A binder for this site faced a mixed chemical problem. It had to cover the nonpolar side chains of a helix, accommodate the acidic groups among them, and meet the backbone of a neighbouring strand, all from one small fold. The target was a putative transcriptional regulator from Neorhizobium, possibly a single domain of it, and the binder was a 68-residue minibinder.

Target sequence: MATLRINIATASDIIADFEASRNPGKPTYSFATWQDLHAALTPNRVAILAAMKNRGGMTMREVSRLVKRDFRPVHADLAGLLKIGLLDRHEAGVIFPYTDVHIDISDISKAA

Starting binder: MSKSKYAEQALLELLAGKALNAYAIYEAFEKLHESPDGEALKKELKAAKDDIEKKVEIYKEFLKKYLQ

Structure prediction before any mutation:
């Protein structure tokens, strides 16, 4: 069972942690700022990830039917999620290969 | 080819600066330290002392060489 951790950390933060042997030990996707995270994870995109988690690969039209939204805006959201690397391409279409997502905003004060 | 894939991904993410797969970056850095250039990398990192921004540039430079 794999949970994706999403947090706020810059390249400098990640390298400092590596140098100090503070490996996260699990799948982690980091945004440099809260603003970057907020811009990338719109409510519609979060709903797509929530619907796709713990499922196999699926076509973009299957995702559209799953979230009950028009295909064109769903396709745009999926393309955006693929571009930032939160979704992967799959033989059957797209996949979100995690059972859950943990958004850790404990570091949000660093951006201030 | 997992180490080569992670190294290319790590370099692109460090250059773009938007979203970073921290786990992939850690894997790439470990492989870089294990590579033939690892001793030279360690020397440059030691010379950078506590300058993390300089260390970011050092890792980028060595990743470029590793991917040749």
């Amino acid at each position: 069972m794999a949970t994706l951790r999403i947090n706020i950390a810059t390249a400098s933060d990640i390298i400092a942690d590596f140098e100090a042997s503070r490996n996260p030990g699990k799948p982690t996707y980091s945004f440099a700022t809260w603003q970057d995270l907020h811009a990338a994870l719109t409510p519609n995109r979060v709903a797509i990830l929530a619907a796709m988690k713990n499922r196999g690969g699926m076509t973009m039209r299957e995702v559209s039917r799953l979230v009950k939204r028009d295909f064109r805006p769903v396709h745009a959201d999926l393309a955006g999620l693929l571009k930032i690397g939160l979704l992967d391409r799959h033989e059957a279409g797209v996949i979100f290969p995690y059972t859950d997502v943990h958004i850790d905003i404990s570091d949000i004060s660093k951006a201030a | 080819m997992s180490k080569s894939k992670y190294a290319e991904q790590a370099l692109l993410e460090l250059l773009a600066g938007k979203a970073l797969n921290a786990y992939a970056i850690y894997e790439a850095f470990e492989k870089l330290h294990e590579s033939p250039d690892g001793e030279a990398l360690k020397k440059e990192l030691k010379a950078a002392k506590d300058d993390i921004e300089k260390k970011v540039e050092i890792y980028k430079e060595f990743l470029k060489k590793y991917l040749q």

All structures and effects on binding were computed by a predictive model, and none was measured. Each mutant was made from the best design so far, the incumbent, and compared with it.

## Mutant 1: positions 25 and 26

Two mutations were made in the binder's second helix, I to V at position 25 and Y to F at position 26. Both original residues touched target I14, and Y26 also met target F18, N23 and P24, hydrogen bonding to the backbone of F18. So edited, the binder was predicted to bind about as strongly, and the incumbent stayed. V25 still reached I14, while F26 lost the hydrogen bond but added target D17 and R22. The tyrosine hydroxyl thus appeared dispensable here.

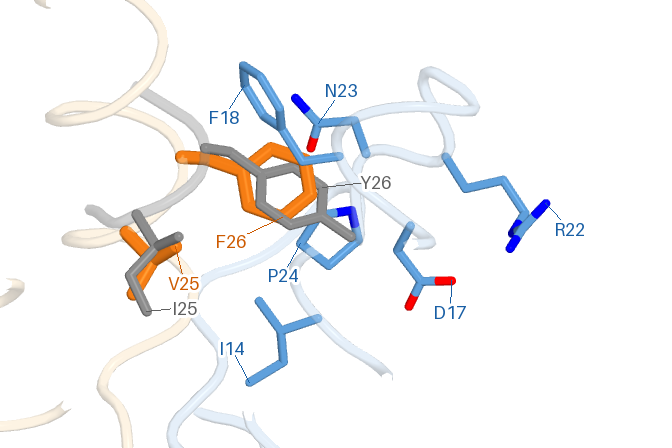
Y to F at position 26 and I to V at position 25, with old side chains gray, new ones orange, and target residues, including I14, F18 and P24, blue. Throughout, dashed lines are the polar contacts of just the one model drawn; the text follows the consensus of the predictions, so the two can differ.

## Mutant 2: positions 19 and 55

A to R at position 19 was combined with K to N at position 55. A19, in the binder's strand, lay against target Y29 and F31, and K55, in its fourth helix, formed a salt bridge with target E19. This variant was predicted to bind far less tightly than the incumbent and was discarded. It could not be placed reliably on the target. Arginine may have crowded the aromatic rings, and neutral asparagine could not have preserved the salt bridge.

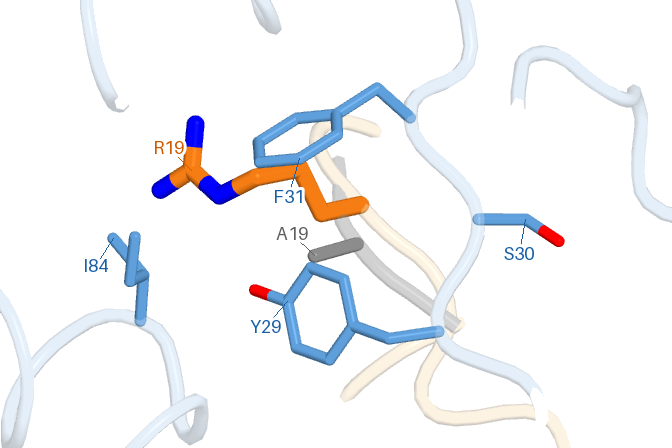
A to R at position 19, beside target Y29, S30, F31 and I84.

## Mutant 3: positions 21 and 26

This mutant carried N to D at position 21, a strand site touching target Y29, and Y to P at position 26, whose ring lay between the target's helix and following loop. Predicted binding fell sharply, and neither mutation was kept. No dependable pose emerged. Proline removes the aromatic ring and tends to disrupt helices, making it a plausible cause, although the added negative charge could also have contributed.

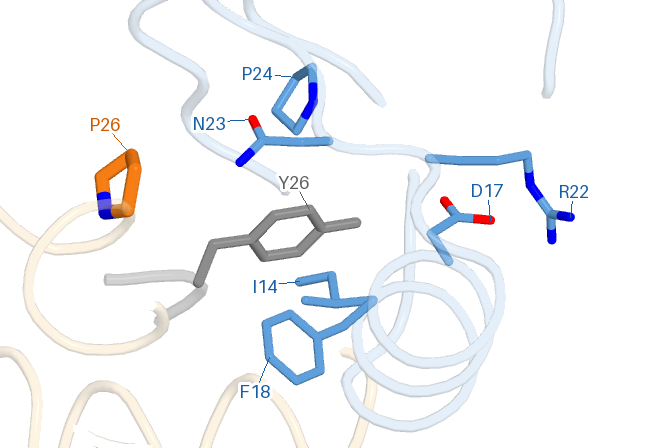
Y to P at position 26, overlaid on the earlier pose near target I14, F18 and P24.

## Mutant 4: positions 33 and 55

H to M at position 33 replaced a second-helix contact with target F18, and K to Y at position 55 replaced the partner of target E19. With these mutations, the binder was expected to bind far less strongly, so the incumbent stood. The complex was too uncertain to interpret. Loss of the positive charge at position 55, shared with mutant 2, offered a common explanation.

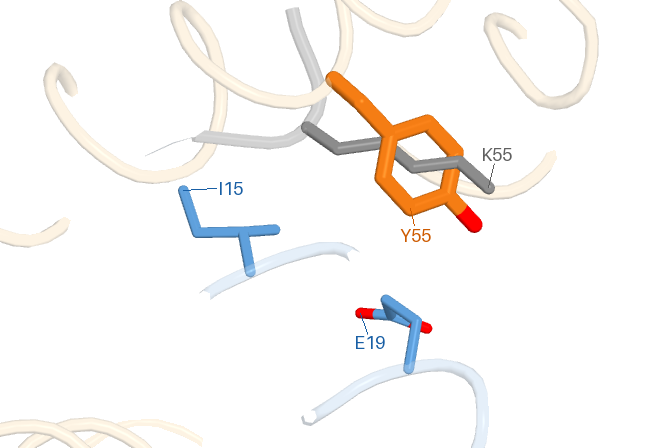
K to Y at position 55, beside target I15 and E19.

## Mutant 5: position 55

The lysine paired with target E19 was changed alone, K to R at position 55. The variant was predicted to bind about as tightly as the incumbent, which was retained. Arginine lay against E19 and formed the same salt bridge, suggesting that either long, positively charged side chain could serve.

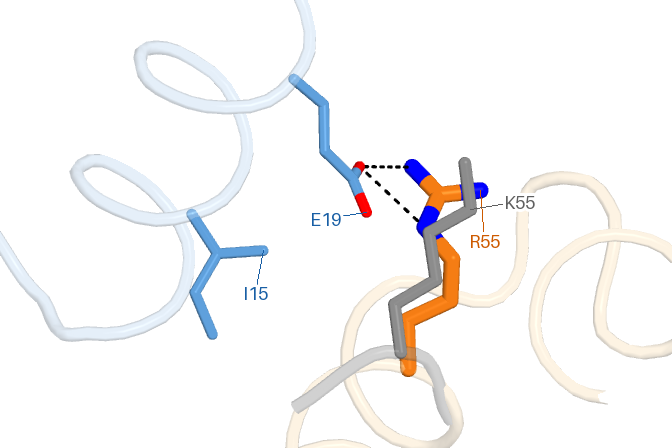
K to R at position 55, beside target I15 and E19.

## Mutant 6: positions 33 and 52

H to F at position 33 accompanied I to L at position 52. H33 had rested on target F18, and I52, in the fourth helix, on target S12 and A16. Computed binding went up, and this mutant became the incumbent. Both new residues kept those partners. Elsewhere, binder K18 gained contact with target D36 and binder V56 with target A11, while binder N21 left target Y29. Phenylalanine may have matched the nonpolar F18 ring better than histidine did, but the two mutations' effects were not separated.

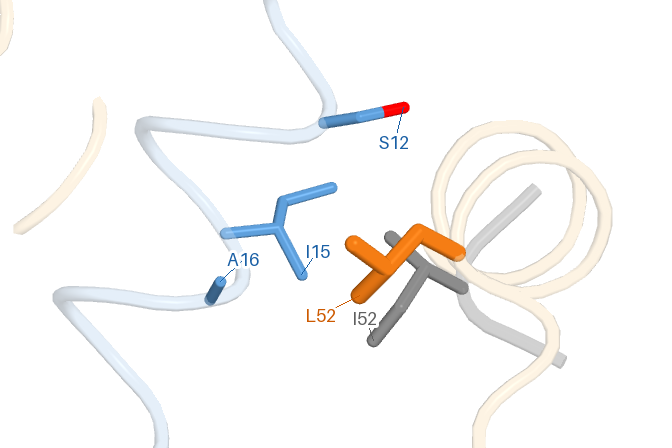
I to L at position 52, beside target S12, I15 and A16.

## Mutant 7: position 29

F to K at position 29 replaced a second-helix ring that sat against target I15 and F18. With this change, the binder was predicted to bind much less strongly, and the mutation was rejected. No reliable arrangement was found. Lysine would probably have had to shed water to enter this hydrophobic patch, an expensive step for a charged group.

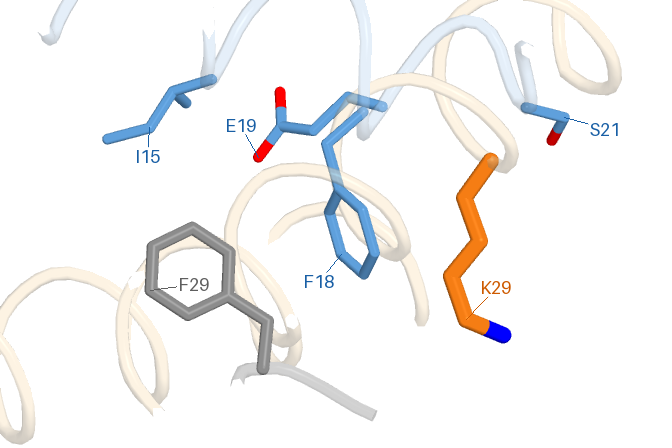
F to K at position 29, overlaid on the earlier pose near target I15, F18 and E19.

## Mutant 8: positions 19 and 20

The binder's strand received A to L at position 19 and L to R at position 20. A19 had faced target Y29 and F31, while L20 nestled among target T10, A11 and I14 and shared a backbone hydrogen bond with target S30. The modelled variant bound far less tightly than the incumbent and was set aside. Its placement was uncertain. Either excess bulk at position 19 or a buried charge at position 20 might have disturbed the strand pairing.

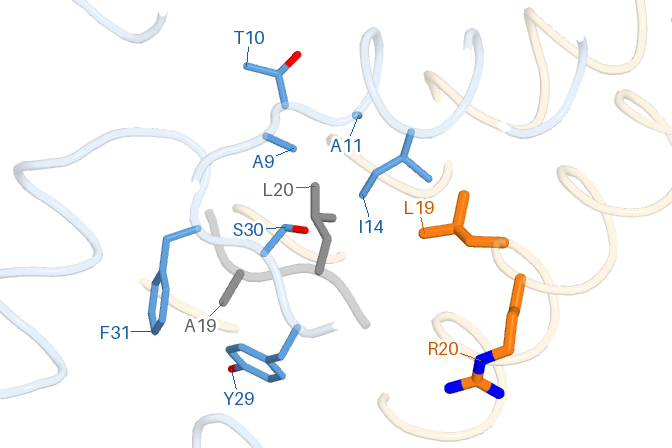
L to R at position 20 and A to L at position 19, overlaid on the earlier pose near target I14, Y29, S30 and F31.

## Mutant 9: positions 30 and 56

E to Y at position 30, in the second helix, was paired with V to I at position 56, in the fourth. E30 had touched target F18, and V56 target A11 and I15. Predicted binding went down, leaving the incumbent in place. Y30 still met F18, whereas I56 kept I15 but exchanged A11 for target S12. Binder K18 lost target D36, and binder N21 regained target Y29. The larger side chains may have shifted the binder, though the contacts gave no clear cause.

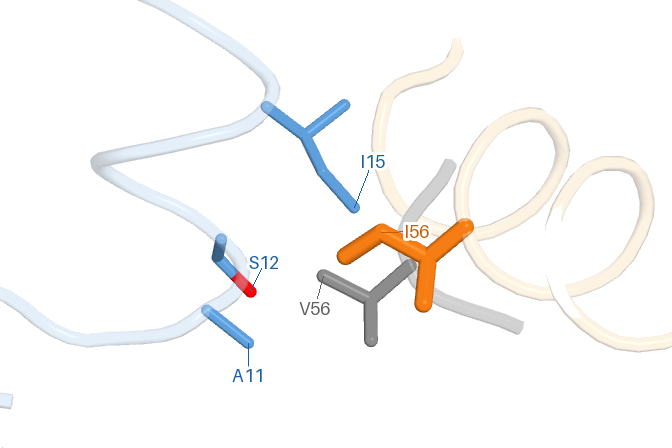
V to I at position 56, beside target A11, S12 and I15.

## Mutant 10: positions 30 and 56

The same sites received E to Q at position 30, next to target F18, and V to K at position 56, next to target A11 and I15. Edited this way, the binder was expected to bind far more weakly, and both mutations were dropped. No trustworthy pose was obtained. Since glutamine resembles glutamate in size, a lysine facing nonpolar residues seemed the likelier cause.

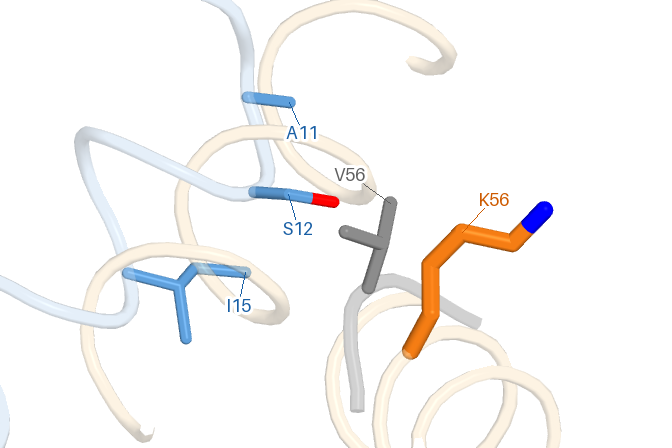
V to K at position 56, overlaid on the earlier pose near target A11, S12 and I15.

## Mutant 11: positions 33 and 53

F to V at position 33 came with E to K at position 53. F33 had leaned on target F18, while E53, in the fourth helix, only grazed target S12. The variant was predicted to bind less tightly than the incumbent and was not adopted. V33 still touched F18, but K53 had no consistent partner. Binder A22 and Y59 gained contacts with target T28 and F18, respectively, and binder Y26 lost target I14. The smaller surface of valine or the charge reversal could have been responsible.

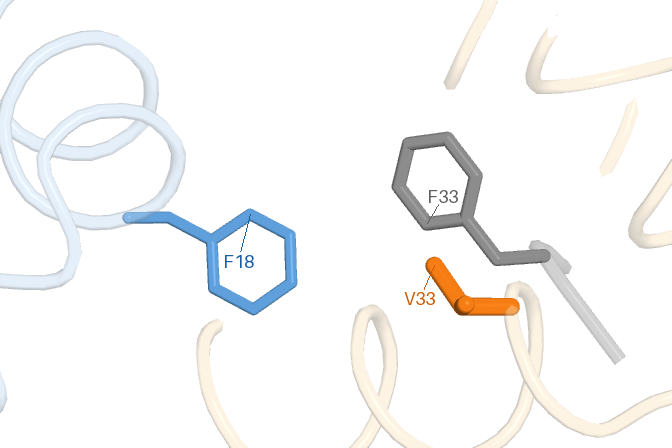
F to V at position 33 in the double mutant, beside target F18.

## Mutant 12: position 33

F to V at position 33 was then made alone, removing the ring beside target F18. Computed binding declined, and phenylalanine was retained. Here valine made no sustained contact with the target. Binder K18 lost a backbone hydrogen bond to target A32 and binder L20 lost target T10, although binder A22 gained packing against target T28. Valine was probably too short to cover F18 well, which could also account for mutant 11.

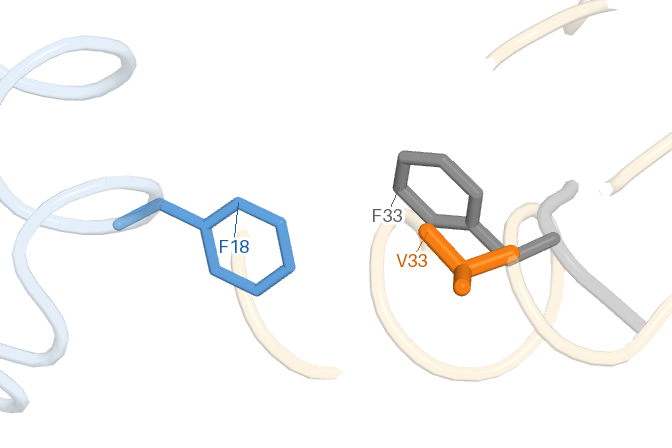
F to V at position 33 alone, beside target F18.

## Mutant 13: positions 22 and 55

A to G at position 22 was joined by K to E at position 55. A22, at the start of the second helix, touched target I14 and shared a backbone hydrogen bond with target T28, while K55 paired with target E19. Thus altered, the binder was predicted to bind far less strongly, and the incumbent remained. The pose was unresolved. Glycine may have loosened the helix, and glutamate may have repelled E19.

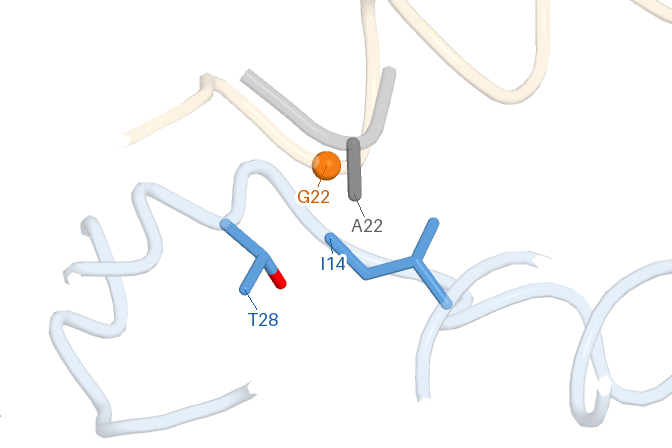
A to G at position 22, beside target I14 and T28.

## Mutant 14: position 55

K to E at position 55, made singly, reversed the charge facing target E19. This variant was computed to bind far less tightly than the incumbent and was rejected. It too lacked a reliable pose. The reversal was therefore sufficient for a large loss, leaving the effect of glycine in mutant 13 unknown. Together with the asparagine, tyrosine and arginine mutants, it pointed to a need for positive charge here.

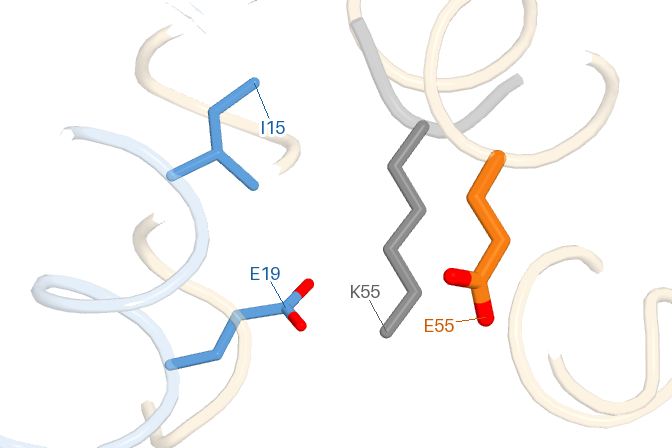
K to E at position 55, overlaid on the earlier pose near target I15 and E19.

## Mutant 15: position 45

L to S at position 45 changed a residue of the binder's third helix that only brushed target E19. Predicted binding dropped steeply, and leucine was kept. No credible pose remained, a result that so slight a contact did not explain. Leucine may instead have supported the binder's own fold in a way that small, polar serine could not.

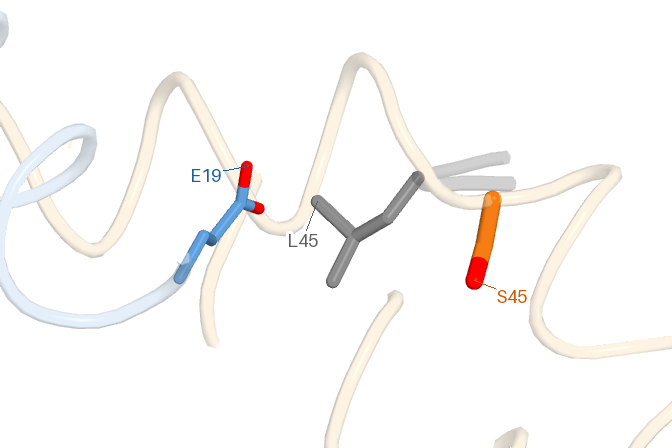
L to S at position 45, overlaid on the earlier pose near target E19.

## Mutant 16: position 20

L to M at position 20 altered the strand residue lying among target T10, A11 and I14. With this mutation, the binder was predicted to bind more strongly, and it became the incumbent. Methionine preserved those contacts and the backbone hydrogen bond to target S30, while binder A22 gained packing against target T28. The nearly unchanged contacts explained little, but a flexible, unbranched side chain may have fitted the same nonpolar surface more comfortably.

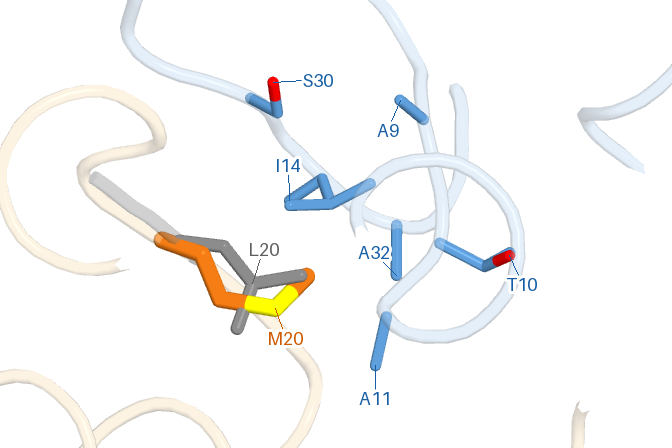
L to M at position 20, beside target T10, A11, I14 and S30.

## Mutant 17: positions 29 and 30

The second helix received F to L at position 29 and E to K at position 30. Both old residues had touched target F18, and F29 also reached target I15. Predicted binding rose greatly, and both mutations entered the incumbent. L29 retained only F18, which K30 merely skimmed. L14, in the binder's first helix, now met target A11, I14 and I15, while binder Y26, L52 and V56 lost target I14, S12 and A11, respectively. A smaller but still hydrophobic residue at position 29 may have let the helices resettle, and lysine may have suited the acidic target helix. Neither mutation could be credited alone.

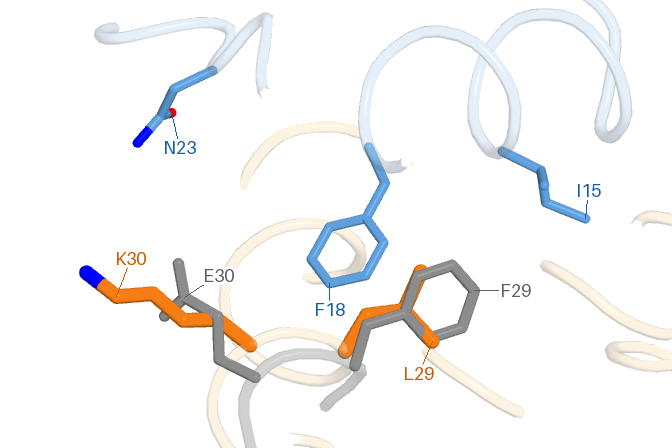
F to L at position 29 and E to K at position 30, beside target I15, F18 and N23.

## Mutant 18: positions 26 and 27

Y to L at position 26 was combined with E to D at position 27. Y26 now spanned target F18 and the loop from S21 to P24, whereas its helical neighbour E27 scarcely reached target N23. The variant was predicted to bind far less tightly than the incumbent and was discarded. L26 kept only F18 and P24, and D27 had no lasting contact. Binder K18 also lost its salt bridge with target D36, and binder Y23 its contact with target G25. Since phenylalanine had been tolerated, the loop probably favoured a broad aromatic ring, although aspartate may have shared responsibility.

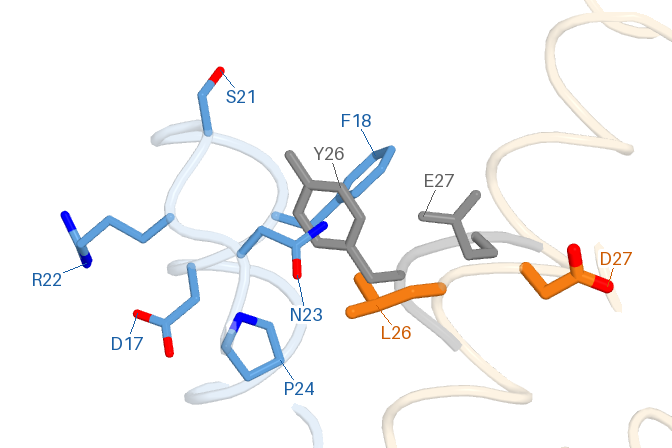
Y to L at position 26 and E to D at position 27, beside target F18 and S21 to P24.

## The resulting design

The best design overall was mutant 17, predicted to bind far more strongly than the starting binder, with a confidently modelled interface. It carried L to M at position 20, F to L at position 29, E to K at position 30, H to F at position 33 and I to L at position 52.

Final binder: MSKSKYAEQALLELLAGKAMNAYAIYEALKKLFESPDGEALKKELKAAKDDLEKKVEIYKEFLKKYLQ

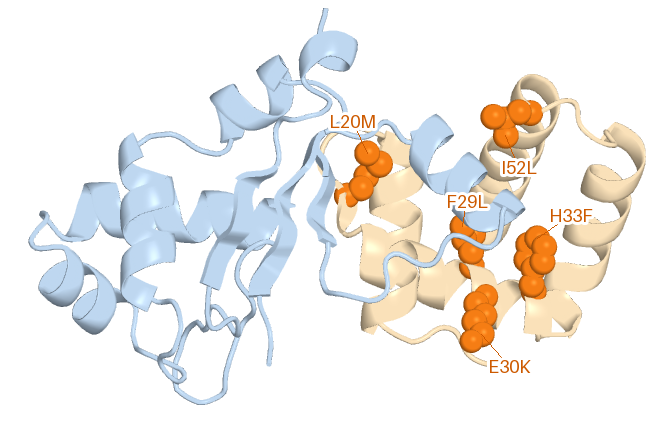
The whole final complex, with the target pale blue, the binder pale orange and side chains differing from the start as orange spheres.

The predictions favoured a binder whose K18, M20, A22 and Y23 hydrogen bonded through the backbone to target A32, S30 and T28. Around the target helix they favoured well-fitted hydrophobic side chains: leucine at positions 14, 29 and 52, methionine over leucine at 20, phenylalanine over valine at 33, and valine at 56. Position 26 appeared to need an aromatic ring against target F18 and the adjoining loop. Target E19 was best met by lysine or arginine at position 55, alongside a hydrogen bond from binder Y59, while binder K18 paired with target D36.

The clearest things to avoid were glutamate at binder position 55, lysine at 29 and serine at 45, each of which alone caused a large predicted loss. Double mutants also argued, less decisively, against bulky residues at 19, positive charge at 20 or 56, neutral residues at 55, and proline or leucine at 26.